The target was N-acetylglutamate synthase from Bacteroidota, possibly a single domain of the enzyme.

Target sequence: MKINYHKKKFKAVDNSATGEVDQNTLFHYSQEGDVLWAVYQGSKIRLGTITGVVKEDGTLEFSYQHVNEHGEIKSGKCVSQPEILEDGRIKLHEQWQWDNDGSRGESILEEVKLSDN

Starting minibinder sequence: MSERQRRRREQAEILEQMAFTAYLPFKDYDGVEEIYEQAMEAKRKKDLKLREKVLKKADEMLGEDLNIFKAAVKEFLKAVGEEAEEEEEEEQ

Here is the predicted structure of the unmutated complex.
Amino acid sequence: MKINYHKKKFKAVDNSATGEVDQNTLFHYSQEGDVLWAVYQGSKIRLGTITGVVKEDGTLEFSYQHVNEHGEIKSGKCVSQPEILEDGRIKLHEQWQWDNDGSRGESILEEVKLSDN
Amino acid sequence: MSERQRRRREQAEILEQMAFTAYLPFKDYDGVEEIYEQAMEAKRKKDLKLREKVLKKADEMLGEDLNIFKAAVKEFLKAVGEEAEEEEEEEQ
């Protein structure tokens, strides 16, 4: 089944201790064809961006970069696998790796539906 | 070019790319394209007066639903200002 991420929003619900994204970080996904891009912000993240691709099974492969709370620019790579929840929302199981030292981590994001704002 | 200048230039280039990425989802919102274009012009022309005007315009015109684009413009223009300060210091 083909998943379309365009105009979907996500929040982190879990992350490895060495990650900088947390439950107050909001992700705004965009998609055109198989090209994915996104922006994220909140808590420790002053500004973040994602560029990548959407595979036919809905798997995301992307690069990310962000300015953290200390003003440092951090970057890495991520593979994100979708799970469709019973209510139709998307849950993303992510394996990421920092570019600078190769250290790895995992995160879980869930789609949020904002009714008004 | 000094190592410090090279670092500042690289950071500004990264933030320029991030600002473009943040602009795309919001480009059809009122004021967004103008603010983005003026921010890029401020860097291209090294126009610090325009930089200050764009920062003020972003705060005044962009609503809460555009906070992420606003943050991208602010981080980018902060880097533009830091690059200009570095150049001024080396001229002395």

All structures and outcomes here were computed by prediction, and none was measured in an experiment.

## Design 1: L24M and N67D

With L24M and N67D applied to the starting binder, predicted binding was reduced. Binder Leu24, in helix 1, had only grazed target Trp37, and Asn67, in helix 4, had grazed target Gln41. The variant could not be placed reliably on the target. Neither faint contact explained the loss, and the effects of the flexible methionine and the new negative charge could not be separated.

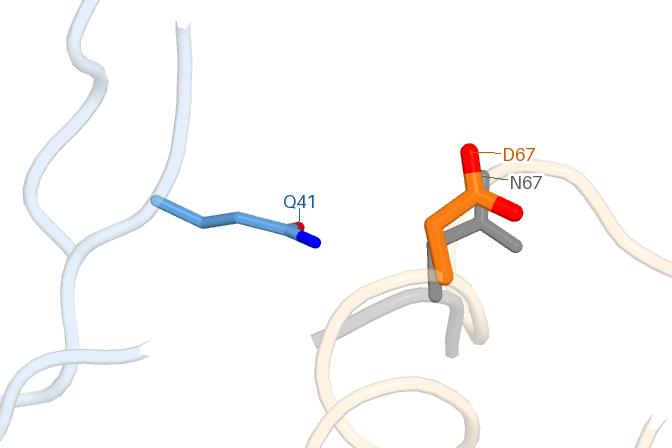
N67D beside target Gln41, with the old side chain in gray, the new one in orange and the target in blue. These views use one predicted model apiece and draw its polar contacts as dashes; a bond that most other predictions lack is treated as absent in the text.

## Design 2: M18F

When M18F was introduced into the current lead, still the starting binder, predicted binding was greatly weakened. Met18, in helix 1, had nestled against target Leu47, Gly48, Thr49, Gln65 and His66. Phenylalanine left no dependable model of the complex. Both side chains are nonpolar, so the site probably needed a slender, flexible chain more than a rigid ring.

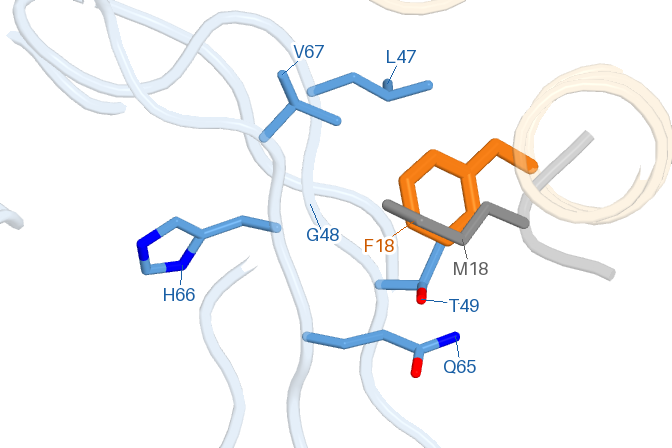
M18F among target Leu47, Gly48, Thr49, Gln65 and His66.

## Design 3: L15N

Grafting L15N onto the current lead sharply loosened its modelled grip. Leu15, in helix 1, had made a hydrophobic contact with target Ile73, whereas the asparagine variant had no clear binding position. An isoleucine side chain offers an amide no hydrogen-bonding partner, which may have made the polar replacement costly.

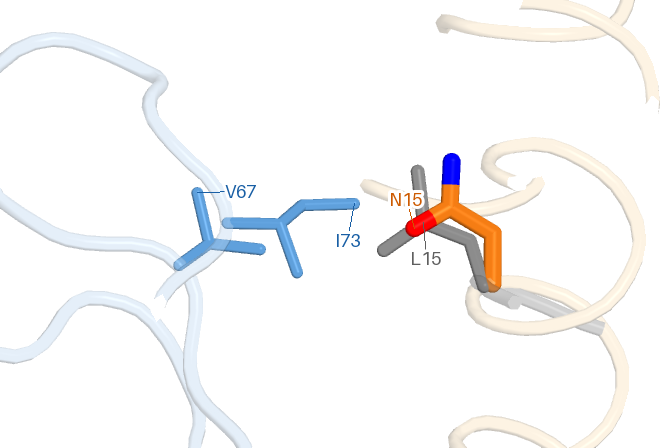
L15N near target Val67 and Ile73.

## Design 4: L24F and A72D

The verdict on L24F with A72D was much weaker predicted binding. Binder Leu24 had lain at the edge of target Trp37, and Ala72, in helix 4, had rested against target Leu47. The new arrangement was too uncertain to interpret. Pressing a carboxylate against leucine was a plausible cause, although the bulkier residue at position 24 could also have contributed.

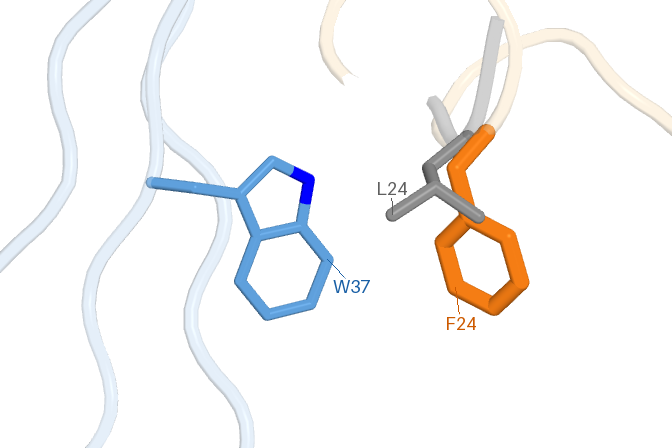
L24F beside target Trp37, with the variant laid onto the earlier design's pose.

## Design 5: E75K

With E75K applied, binding was predicted to fall steeply. Glu75, in helix 4, had formed a salt bridge with target Arg46, and the lysine variant found no convincing placement. Reversing the charge presumably turned attraction into repulsion, in a region where binder Lys78 already lay close to the same arginine.

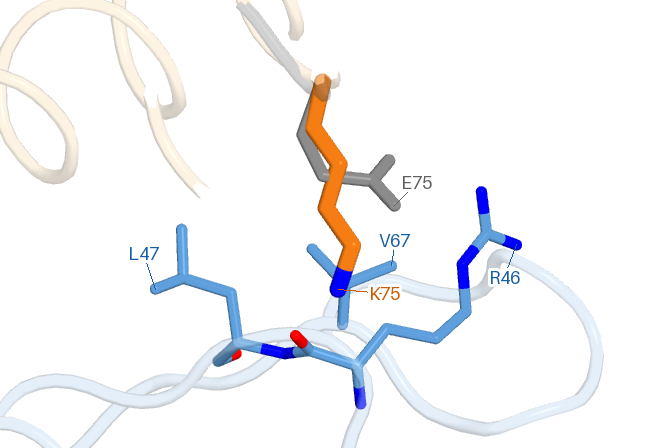
E75K near target Arg46, Leu47 and Val67, with the variant laid onto the earlier design's pose.

## Design 6: Q11M and M18Y

When Q11M and M18Y were introduced together, predicted binding was severely weakened. In helix 1, Gln11 had leaned on target Ile73, while Met18 had covered target Leu47 to Thr49, Gln65 and His66. No trustworthy complex emerged. The result resembled that of M18F, making the ring at position 18 a likely cause and leaving the effect of Q11M unknown.

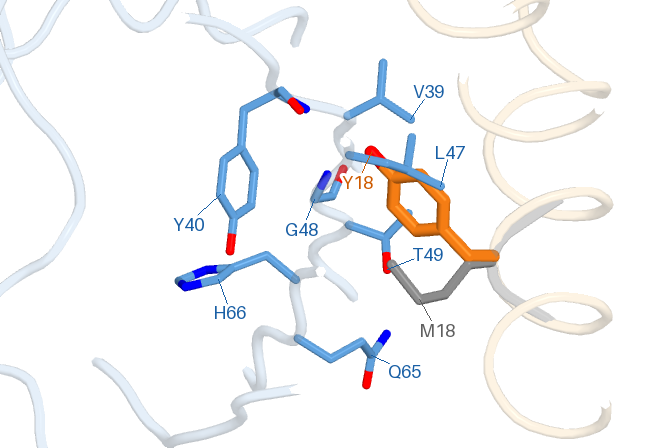
M18Y near target Leu47 to Thr49, Gln65 and His66, with the variant laid onto the earlier design's pose.

## Design 7: T21Q and P25Q

Grafting T21Q and P25Q onto helix 1 left the modelled grip about the same. Binder Thr21 had contacted target Trp37 and Thr49. Gln21 kept Thr49, gave up Trp37 and hydrogen-bonded to the backbone of target Ile50. Binder Pro25 had only brushed target Ser30 and Trp37, whereas Gln25 lay against target His28 and Val39 and hydrogen-bonded to Ser30 and the His28 backbone.

Binder Phe26 and Ile68 also reached target Val39 and Leu47, respectively, while Met18 lost target His66. The new hydrogen bonds brought no net benefit, perhaps because they had to pay for displacing water and ordering long side chains. Neither change was kept.

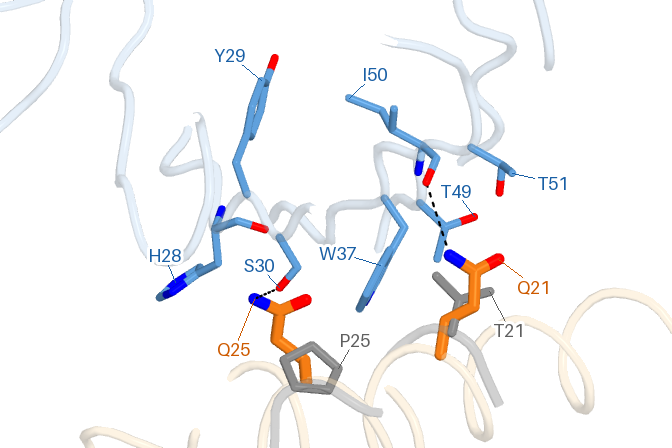
T21Q and P25Q near target His28, Ser30, Trp37, Thr49 and Ile50.

## Design 8: E75Q

The verdict on E75Q was reduced predicted binding. Glutamine preserved the approximate shape of binder Glu75 but could not form its salt bridge with target Arg46, and the binder's placement became uncertain. The loss was smaller than with lysine, suggesting that negative charge helped here and that removing it cost less than reversing it.

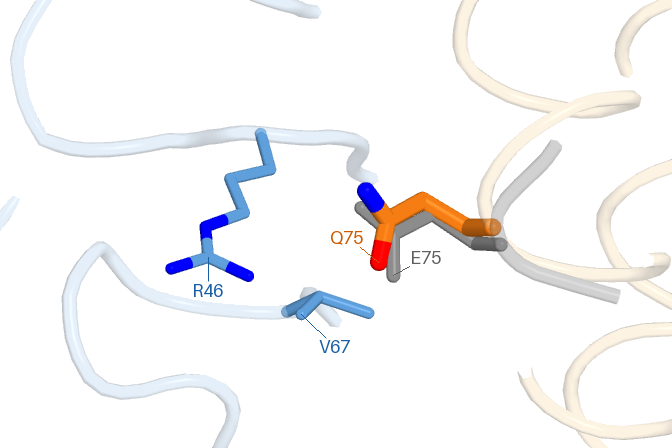
E75Q near target Arg46 and Val67.

## Design 9: I14T and D30G

With I14T and D30G applied, predicted binding was maintained. Threonine, smaller than isoleucine but similarly branched, preserved the contact between position 14 in helix 1 and target Ile73. Binder position 30, in a loop, had no lasting contact with the target as either aspartate or glycine. Binder Ile68 gained a contact with target His28, but the pair offered no clear advantage and was set aside.

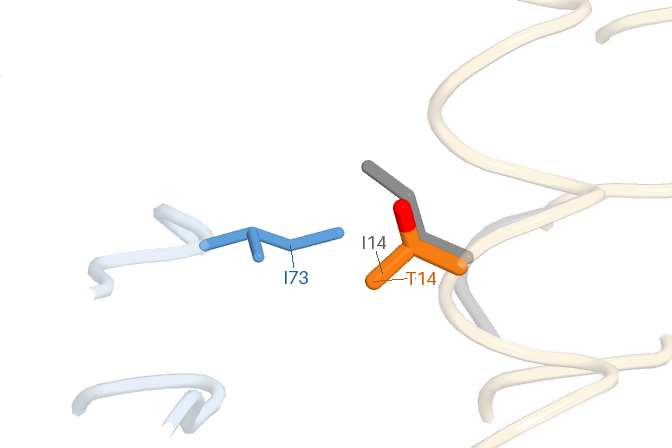
I14T beside target Ile73.

## Design 10: Q11E and A71E

When Q11E and A71E were introduced, predicted binding was greatly weakened. Binder Gln11 had rested on target Ile73, and Ala71, in helix 4, had lightly touched target Gln41 and Arg46. The variant had no well-defined position on the target. A charge beside isoleucine or crowding at position 71 might have been responsible. Adding a glutamate near Arg46 did not, in this combination, ensure a gain.

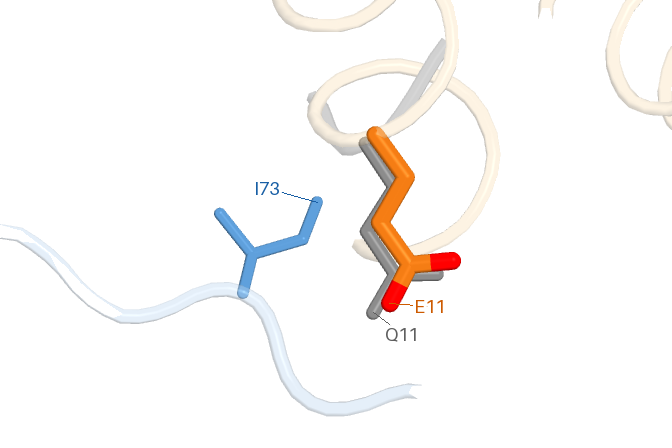
Q11E beside target Ile73.

## Design 11: P25T

Grafting P25T onto the current lead greatly improved its modelled grip. Where binder Pro25 had skimmed target Ser30 and Trp37, threonine hydrogen-bonded to Trp37 and fitted against target Val39. Binder Phe26 gained contacts with target His28 and Val39, although Met18 lost target His66.

Threonine's hydroxyl and methyl groups seemed well matched to this mixed polar and nonpolar patch. Removing proline may also have relaxed helix 1, but the glutamine pair in design 7 had removed it without benefit, suggesting that the particular side chain mattered. This design became the current lead.

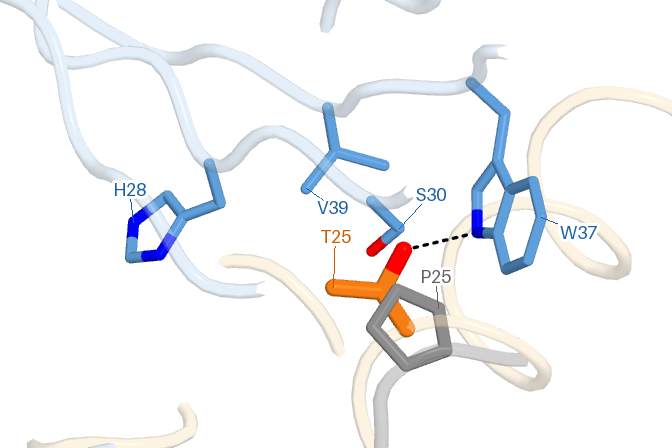
P25T near target His28, Ser30, Trp37 and Val39.

## Design 12: A22E

The verdict on A22E was reduced predicted binding. Ala22, in helix 1, had scarcely reached target Val39. Glutamate extended against target Val39 and Leu47, and binder Met18 regained target His66. Despite the added contact, partly burying a charge between nonpolar residues probably cost more than it returned. Alanine was retained.

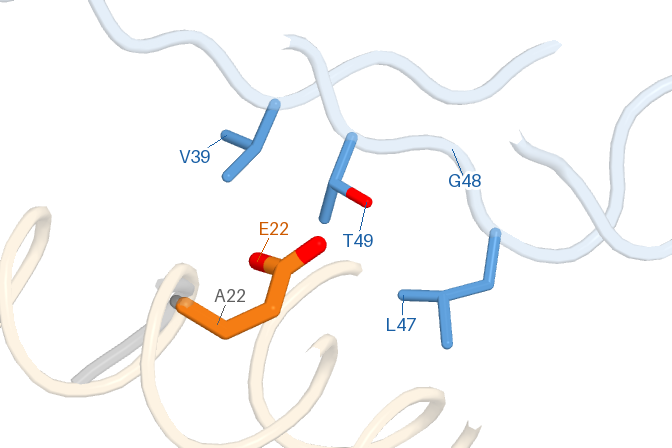
A22E near target Val39, Leu47, Gly48 and Thr49.

## Design 13: I14T and F26Y

With I14T and F26Y applied, predicted binding was enhanced. Binder Thr14 touched target Ile73 more lightly than isoleucine had. Tyr26, in helix 1, kept phenylalanine's contact with target Val39 but lost His28, while binder Met18 recovered target His66. These shifts did not clearly explain the gain. I14T had been part of a neutral pair earlier, which hinted at a role for tyrosine, but neither change was tested alone. Both entered the current lead.

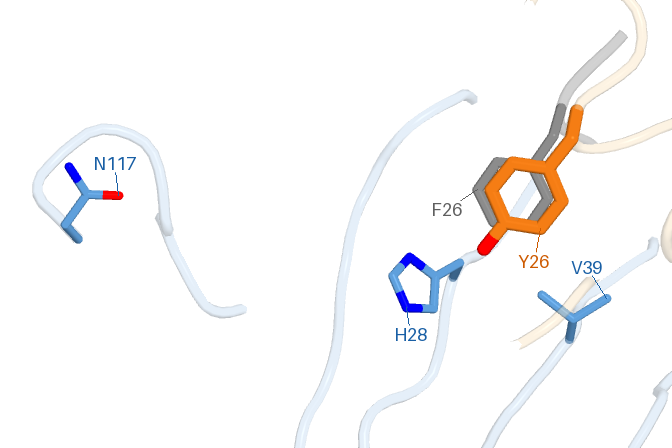
F26Y near target His28, Val39 and Asn117.

## Design 14: M18V and N67R

When M18V and N67R were introduced, predicted binding was sharply weakened, and the complex could no longer be modelled with confidence. Valine was probably too short to replace binder Met18 across target Leu47 to Thr49, Gln65 and His66. Arginine, however, also added bulk and charge where binder Asn67 had just reached target Gln41, so the loss could not be assigned to either change.

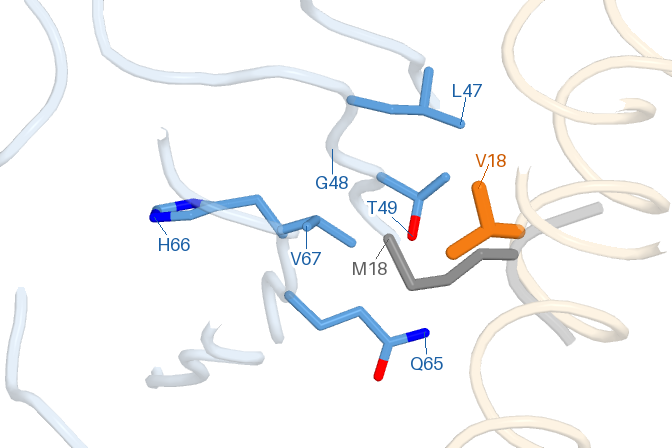
M18V among target Leu47, Gly48, Thr49, Gln65 and His66.

## Design 15: Y26L

Grafting Y26L onto the current lead loosened its modelled grip. Binder Tyr26 had lain against target Val39, but leucine made no persistent contact with the target. A new salt bridge between binder Asp28 and target Lys7 did not make up the difference. Since phenylalanine had also reached Val39, an aromatic ring probably supplied reach that leucine lacked. Tyrosine stayed.

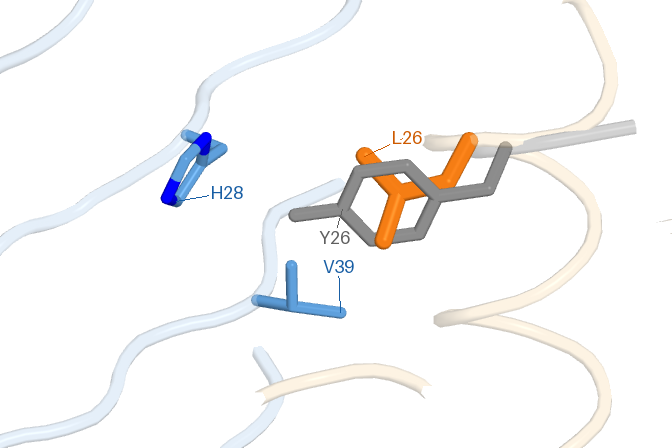
Y26L near target His28 and Val39.

## Design 16: A12V and A79M

The verdict on A12V with A79M was improved predicted binding. Position 12, in helix 1, had no regular contact with the target before or after the change. In helix 4, Met79 just reached target Ile73, which alanine had not, and binder Thr14 gained a contact with target Gln65. The larger nonpolar side chains may have extended the interface or adjusted the helices, but the contacts did not show which change mattered. Both were carried into the current lead.

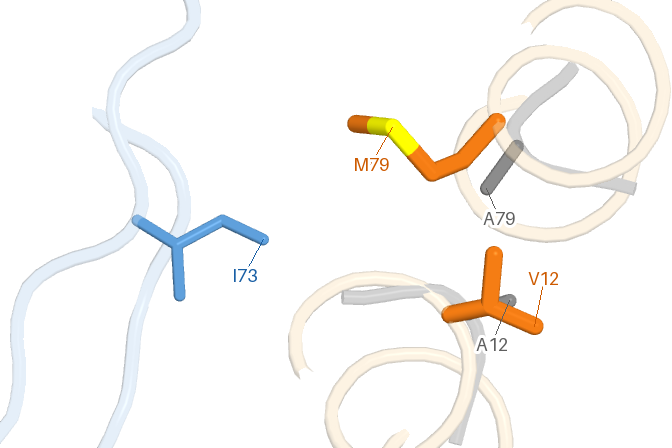
A79M and A12V, with target Ile73.

## Design 17: L15I

With L15I applied, predicted binding was reduced. Binder Ile15 still contacted target Ile73, as leucine had, but other contacts shifted. Binder Thr14 moved from target Gln65 to Ile73, and Leu24 lost target Trp37. Meanwhile, binder Thr25 met target His28, and Tyr26 hydrogen-bonded to it. Isoleucine branches closer to the backbone than leucine and may have nudged helix 1 into a poorer fit. The change was dropped.

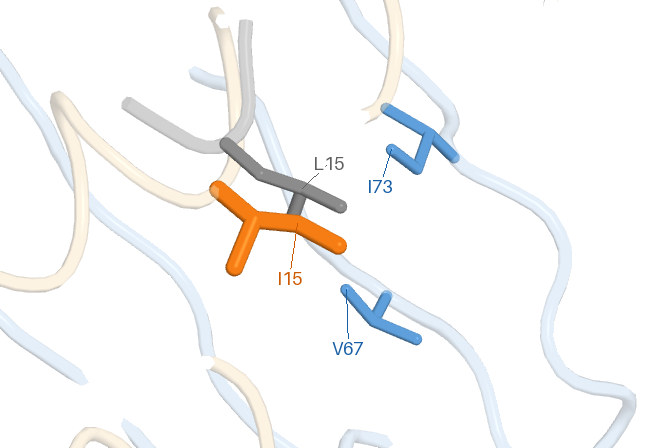
L15I near target Val67 and Ile73.

## What the predictions favored

The best binder was design 16, which carried A12V, I14T, P25T, F26Y and A79M. It had a confidently modelled interface and was predicted to bind far better than the starting design.

Final sequence: MSERQRRRREQVETLEQMAFTAYLTYKDYDGVEEIYEQAMEAKRKKDLKLREKVLKKADEMLGEDLNIFKAAVKEFLKMVGEEAEEEEEEEQ

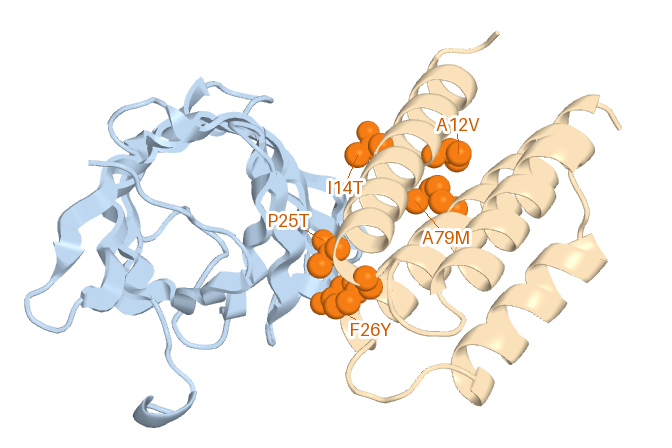
The final complex, with the target in pale blue, the binder in pale orange and side chains that differ from the start as orange spheres.

The predictions favored two helices laid across the target's strands. In helix 1, the preferred residues were a flexible methionine at position 18, spanning target Leu47 to Thr49, Gln65 and His66, and leucine at 15, beside target Ile73. Further along, they were threonine at 25, hydrogen-bonded to target Trp37, and an aromatic residue at 26, against target Val39. Binder Gln11, Thr14, Thr21 and Leu24 supplied supporting contacts.

In helix 4, the predictions favored a negative charge at position 75 to pair with target Arg46. Binder Ile68 covered target Val39 and Gln41, and the small Ala72 sat against target Leu47.

The changes to avoid were rings at position 18, asparagine or isoleucine at 15, leucine at 26 and loss of the charge at 75. Acidic residues facing nonpolar patches also fared poorly, clearly at position 22 and possibly at 11 and 72. Extra contacts alone did not ensure stronger predicted binding, which appeared to depend on matching each side chain's shape and polarity to the surface it met.